# Nanobody substitutions against a hemerythrin-like protein

The target is a hemerythrin-like domain-containing protein from Myxococcota.

Target sequence: MSRPEALALQRTLTRSYPDEVSVIQTYREQHRKALEIAERLVAASDAAEDAKATRRTLSELAGALRVHLAMEDRSLYPALAKHTDATIRGTATRFQKEMGGLSDALQDYSQRWTSTAIAGDWAGFRSETRAIVRALDERIRREERELYPLL

Starting nanobody, numbered sequentially: QVQLVESGGGLVQAGASLRLSCAASGSISINKIFLMGWYRQAPGKQRELVAAIYDGFEAANYADSVKGRFTISRDRAKNMVYLQMNSLKPEDTAVYYCNFRFYKSGKTEESWGQGTQVTVSS

Backbone model:
């Protein structure tokens, strides 16, 4: 958010939530990047050829999501849970309750699947990779379809 | 700590159905569970994931060998997780284990059931 002119225009055109609009654009970009990495990780898990390269892709995804989910879980959702608009409060509170465990799941997944663990069990790795990527995709879709438009 | 007890296994003919149940009980916060899953281990094979679902999410993941035949589901009110197994094949013969993963005190932990035998005869 380094364009003061764009921010000033947003404040003119939007009512009460200019900072939230700027943050939401950042979150959408982080979502797009994370899903691109996730797609590469799923492909690597299907190919089952190079555990070290696959682990590097996993680490890339985990790093991108750790920052993103921390910003959402520690900053965005607590702020929206106290929002003046009751629909925004209700939606954000519900999403945090339902999907707030994804960062714990990602941490568990990343800790379990070292390059040695991947090489020793490609089938297990592929299955758990599909599971966490599906959960990530669902969280992103719900946020972008149901929560972000309210802001 | 969370204790898991599986039930519903048995001996069935090929083409039959079984429903496995996993009852979760014990200490505190079942609300901290983030992953529920079913694994199986056949004689002479490594344990493999059969089905898993992240808490709060609708999408479940299945092993390729069971897609379209098996369905994982849960009942939060009863602290139960189920595996509906349809169109059973001799290749599905295994000990089936329930697994929960949960967050506790800054760490992830898991709990396993003792397993229930499923035997599918031709």

Every structure, and every gain, loss or tie in binding, is a computed estimate rather than a measurement.

## Y54F

Binder Y54, in CDR2, rests against target A105, A131, I132 and A135. Can this hydrophobic patch do without the tyrosine hydroxyl?

Result: The candidate is predicted to bind far worse, and cannot be placed reliably on the target. The contacts do not explain this, since Y54 showed no hydrogen bond to the target.

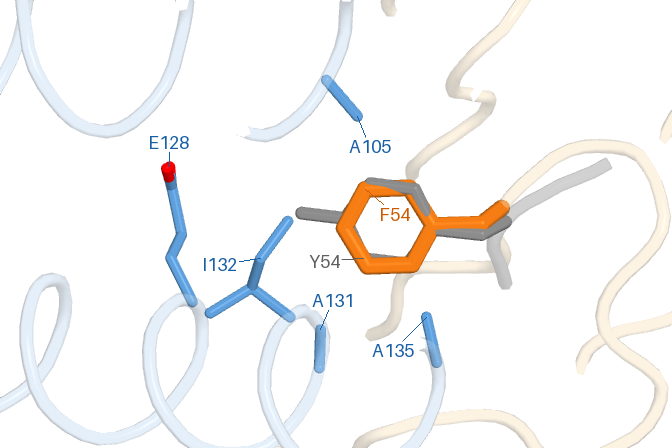
Y54F near target A105, E128, A131, I132 and A135, with the old side chain gray, the new one orange and target residues blue. The close-ups each come from a single predicted structure, whose polar contacts are dashed; the description keeps to bonds found in a majority of the models.

## A59L

The backbone of binder A59, in CDR2, hydrogen-bonds to target E138. What does a larger side chain do here?

Result: Predicted affinity is much lower, and the binding mode becomes uncertain. With the backbone so close to the target helix, leucine may lack room.

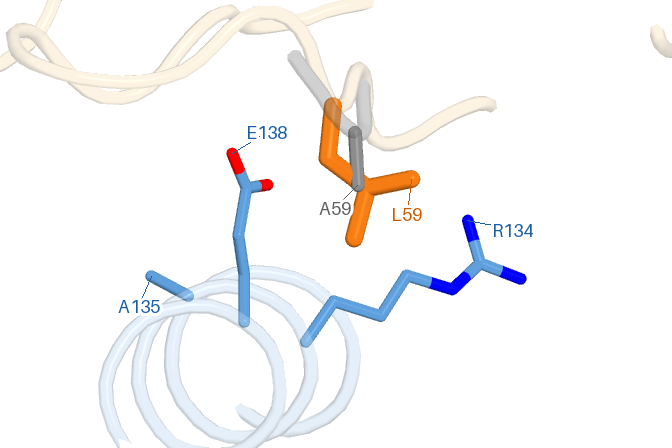
A59L beside target R134, A135 and E138.

## E110K

Binder E110, in CDR3, forms a salt bridge with target R112. What follows from reversing its charge?

Result: The substitution is predicted to be strongly deleterious, leaving no dependable model of the complex. Lysine cannot pair with arginine and probably repels it.

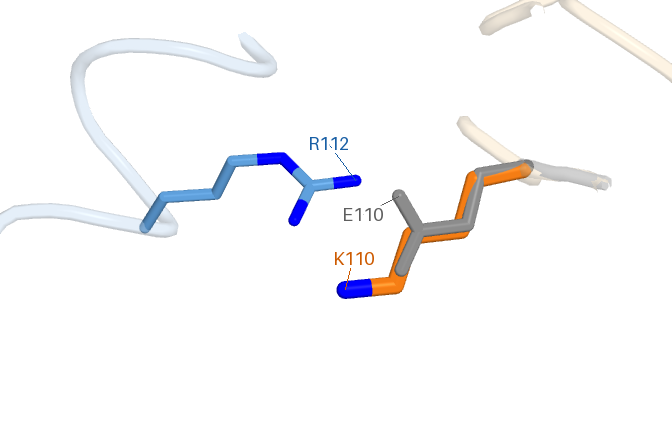
E110K with target R112.

## E58L

Binder E58, in CDR2, hydrogen-bonds through its backbone to target E138, bringing two negative charges close. How does an uncharged leucine fare?

Result: The candidate is predicted to bind far worse, with no settled position on the target. The contacts offer no clear cause, though the loop may need a polar side chain here.

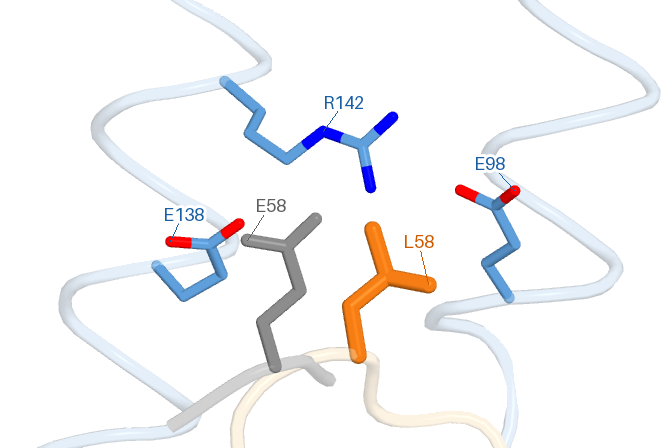
E58L near target E98, E138 and R142.

## G56P

Binder G56, in CDR2, only grazes target E98, E138 and R142. Does stiffening the loop matter at such a light contact?

Result: Predicted affinity falls steeply, and no trustworthy complex emerges. Glycine allows backbone angles that proline forbids, and the loop may depend on them.

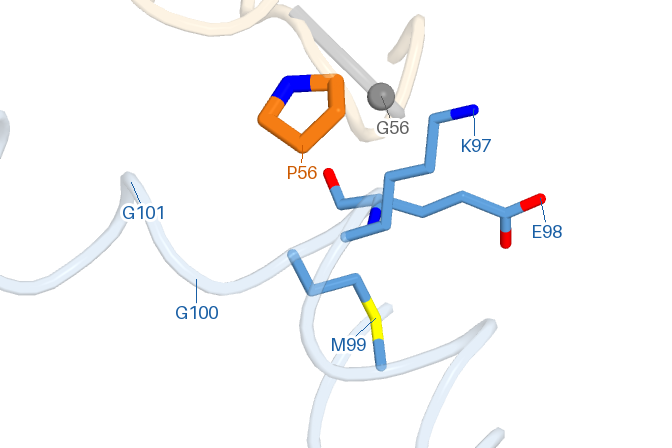
G56P alongside target residues K97 to G101.

## E109Q

Binder E109, in CDR3, has no lasting contact with the target. Does its charge count?

Result: The substitution is predicted to be about neutral. Q109 also stays clear of the target, which probably explains the tie. The starting design remains the running best.

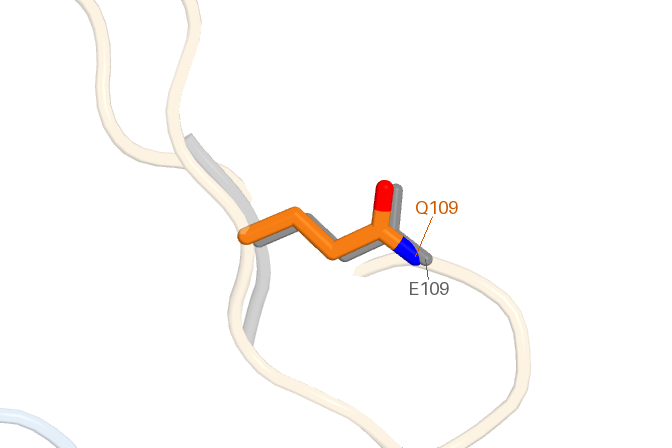
E109Q, with no target residue close enough to draw.

## E110I

Can a hydrophobic side chain stand in for binder E110, the salt-bridge partner of target R112?

Result: This candidate is predicted to bind far worse, and its placement is unreliable. Isoleucine adds no positive charge, so losing the acid may be enough to explain both substitutions here.

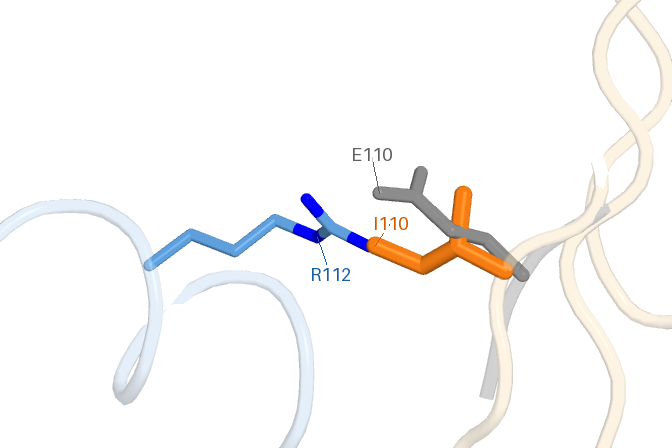
E110I with target R112.

## T108S

Binder T108, in CDR3, lies against target D108 and hydrogen-bonds to it. What happens when it keeps its hydroxyl but sheds a methyl group?

Result: Predicted affinity is higher, and T108S enters the running best. Serine makes the same contacts, so they do not explain the gain; perhaps the smaller side chain positions its hydroxyl more easily.

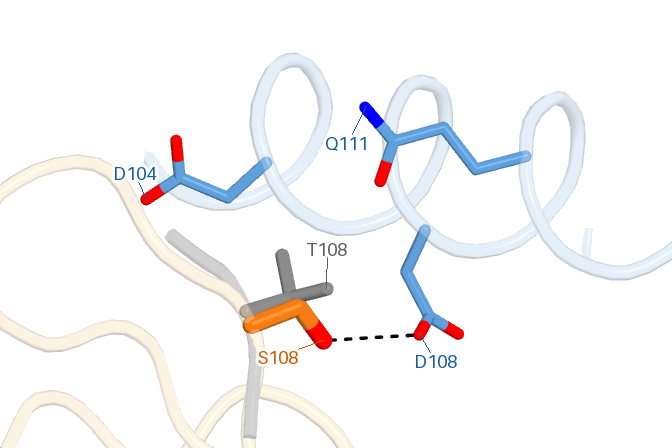
T108S near target D104, D108 and Q111.

## Y103T

The ring of binder Y103, in CDR3, leans on target D104. How does a short polar side chain compare?

Result: The candidate is predicted to bind better, and Y103T is carried forward. T103 keeps the contact and adds a hydrogen bond to D104, while binder F34 gains contact with the same aspartate. Removing the ring may let the surfaces settle closer.

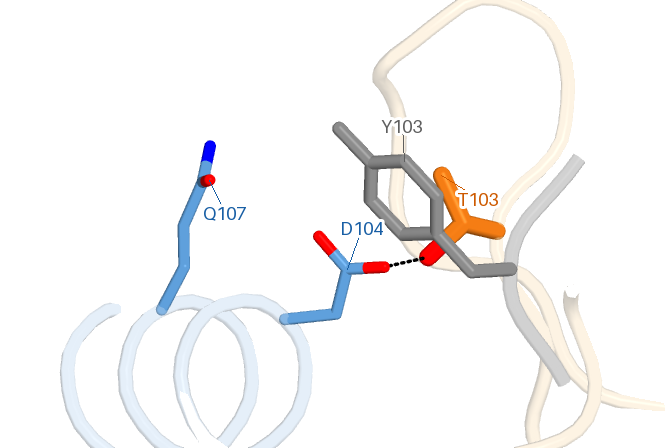
Y103T near target D104 and Q107.

## T103F/S108T

Binder T103 and S108 touch and hydrogen-bond to target D104 and D108, respectively. What comes of enlarging both?

Result: The pair is predicted to be deleterious. T108 preserves its contacts, but F103 touches D104 without a hydrogen bond, and binder F34 loses its contact there. Either substitution could contribute, since both restore bulk whose removal was favored.

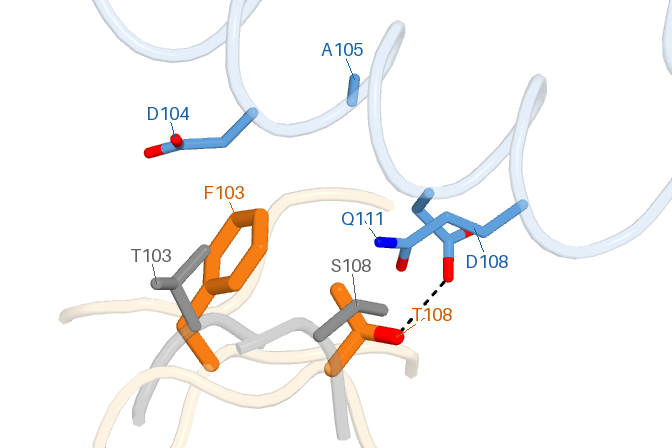
T103F/S108T near target D104, A105, D108 and Q111.

## R101N/E110Q

Binder R101, in CDR3, forms salt bridges with target D108 and E128 and lies against the like-charged R112, which binder E110 pairs with. Can neutral amides take over?

Result: Predicted affinity is far lower, with no convincing arrangement of the two proteins. Amides can hydrogen-bond but cannot form salt bridges, a likely cause, although the two substitutions cannot be judged separately.

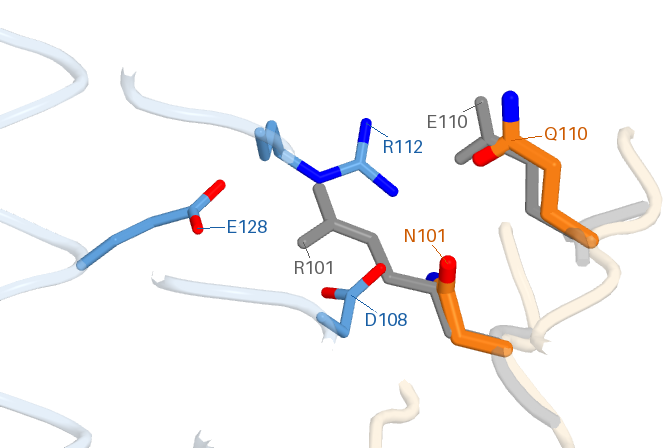
R101N/E110Q near target D108, R112 and E128.

## R101Y

With binder E110 intact, how does tyrosine fare in place of R101, which bridges target D108 and E128?

Result: The substitution is predicted to be strongly deleterious, and the complex is poorly defined. Pairing with the target's acids apparently outweighs any repulsion from its R112.

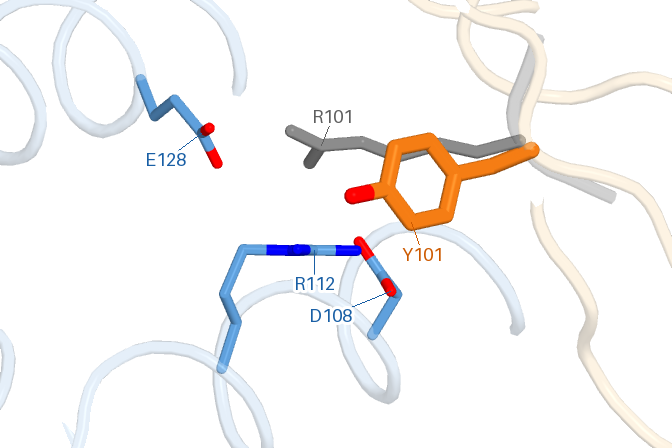
R101Y near target D108, R112 and E128.

## D55N/F102L

Binder D55, in CDR2, just brushes target E98, and binder F102, in CDR3, makes no consistent target contact. Can substitutions this peripheral matter?

Result: The candidate is predicted to bind better, and both join the running best. Neither position gains a contact, but the interface shifts. Binder A59 now meets target A135, and binder N61 meets target E128 while losing its hydrogen bond to the backbone of target S127. Binder K67 leaves the like-charged target R134, and binder R101 loses its bridge to E128. Reduced repulsion or reshaped loops might be responsible, but neither substitution can be credited alone.

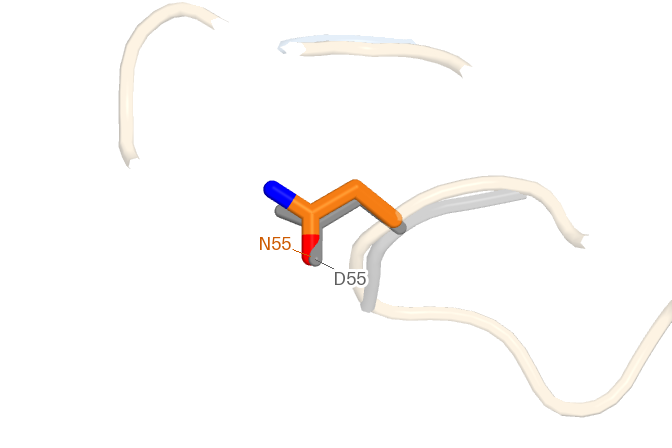
D55N, with no target residue close enough to draw.

## F57Y/T103G

Binder F57, in CDR2, nestles among target M99, L102, A135, E138 and R139, while binder T103 hydrogen-bonds to target D104. What if one gains a hydroxyl and the other loses its side chain?

Result: Predicted affinity is higher, and both are kept. Y57 retains the ring's contacts and adds a hydrogen bond to the backbone of M99, while G103 hardly reaches D104. The new bond may help, but its share is unknown. The bond from position 103 appears dispensable, and small size may matter more there.

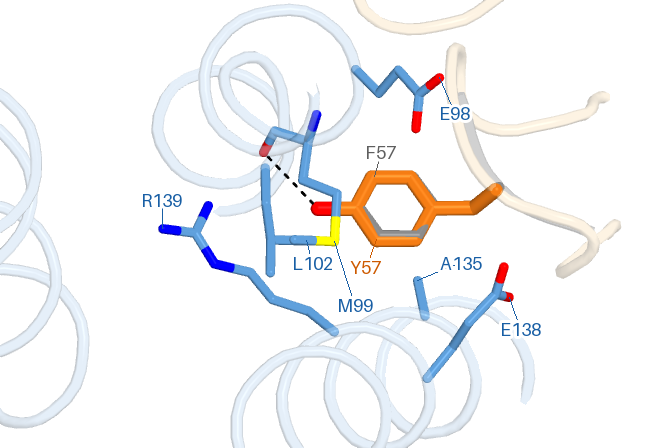
F57Y among target E98, M99, L102, A135, E138 and R139.

## G56K/G106D

Binder G56 lightly touches target E98, E138 and R142, and the backbone of binder G106, in CDR3, hydrogen-bonds to target Q107. How do charged side chains suit these positions?

Result: The pair is predicted to bind far worse, and cannot be positioned with confidence. Either loop may need glycine's flexibility, or the new aspartate may be repelled by target D108.

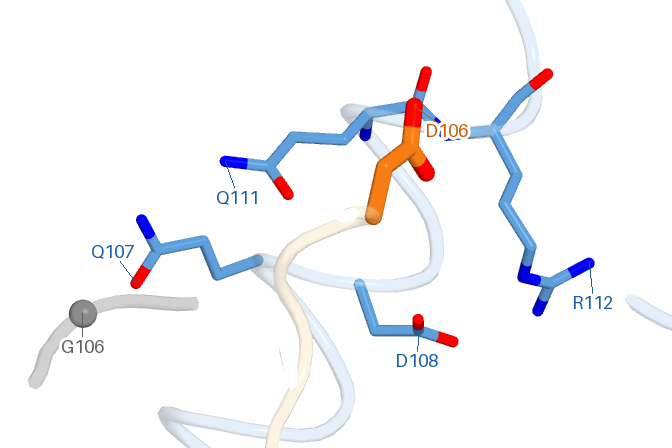
G106D near target Q107, D108, Q111 and R112.

## Y57R

Binder Y57 hydrogen-bonds to the backbone of target M99 and contacts M99, L102, A135, E138 and R139. With both an acid and a base nearby, how does arginine do?

Result: Predicted affinity drops sharply, and the binding geometry is unresolved. The site accepts phenylalanine and tyrosine, suggesting that it needs a ring; arginine may also be repelled by R139.

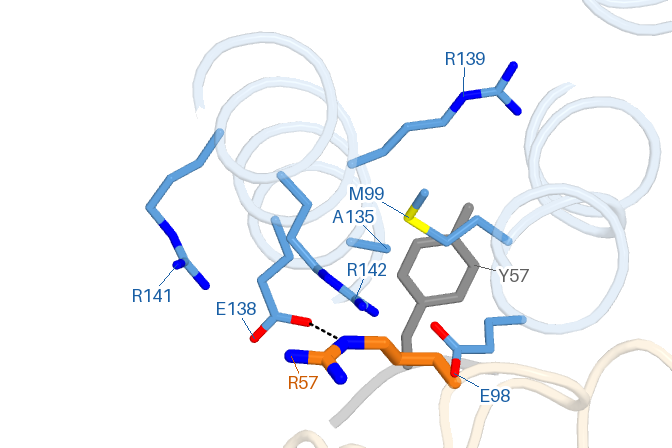
Y57R among target E98, M99, A135, E138, R139, R141 and R142.

## F34V

Binder F34, in CDR1, covers target G101, D104, A105 and D108. Does a smaller hydrophobic residue serve?

Result: The substitution is predicted to be strongly deleterious. V34 reaches only D104 and A105. Elsewhere, binder L49 and N61 form new contacts around target S127, while binder A59 loses target A135 and N61 loses target E128. Valine probably covers too little of the helix, letting the nanobody shift.

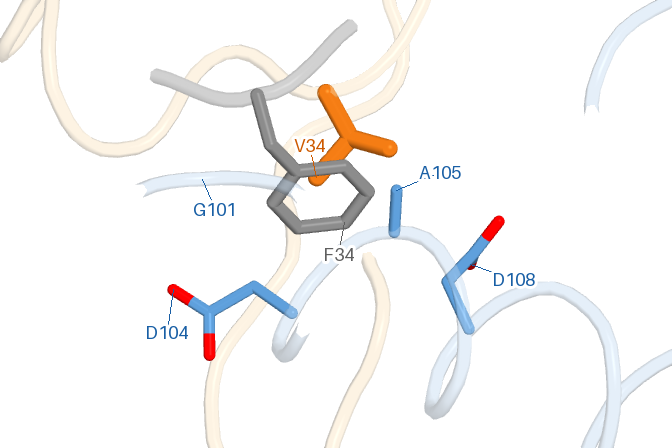
F34V near target G101, D104, A105 and D108.

## What this target wants from a binder

The best design overall carries D55N/F57Y/F102L/Y103G/T108S relative to the start. It is predicted to bind far better, with a confidently modelled interface.

Final sequence: QVQLVESGGGLVQAGASLRLSCAASGSISINKIFLMGWYRQAPGKQRELVAAIYNGYEAANYADSVKGRFTISRDRAKNMVYLQMNSLKPEDTAVYYCNFRLGKSGKSEESWGQGTQVTVSS

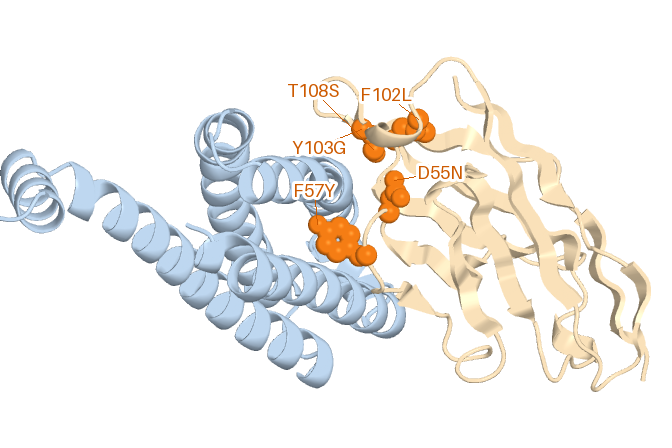
The final complex, with the target pale blue, the binder pale orange and side chains that differ from the start as orange spheres.

The predictions favor three aromatic side chains on the binder: F34 over target G101 to D108, Y54 on the patch around target I132, and Y57 beside target M99 and L102. Binder residues 58 to 62 follow the target helix, hydrogen-bonding to E138, R134 and S127, mostly through backbone atoms. Within that stretch, E58 and the small A59 are preferred to leucine.

In CDR3, the predictions favor R101 and a small hydroxyl side chain at 108, both engaging target D108, with a small residue at 103 and glycine at 106 bonding to target Q107. E110 is also preferred, although its salt bridge is not among the final contacts. N55 and L102 are supported only as a pair.

The changes to avoid, by these predictions, are shrinking the aromatic residues, removing the Y54 hydroxyl, replacing the loop glycines at 56 and 106, and giving up the charges at 101 and 110.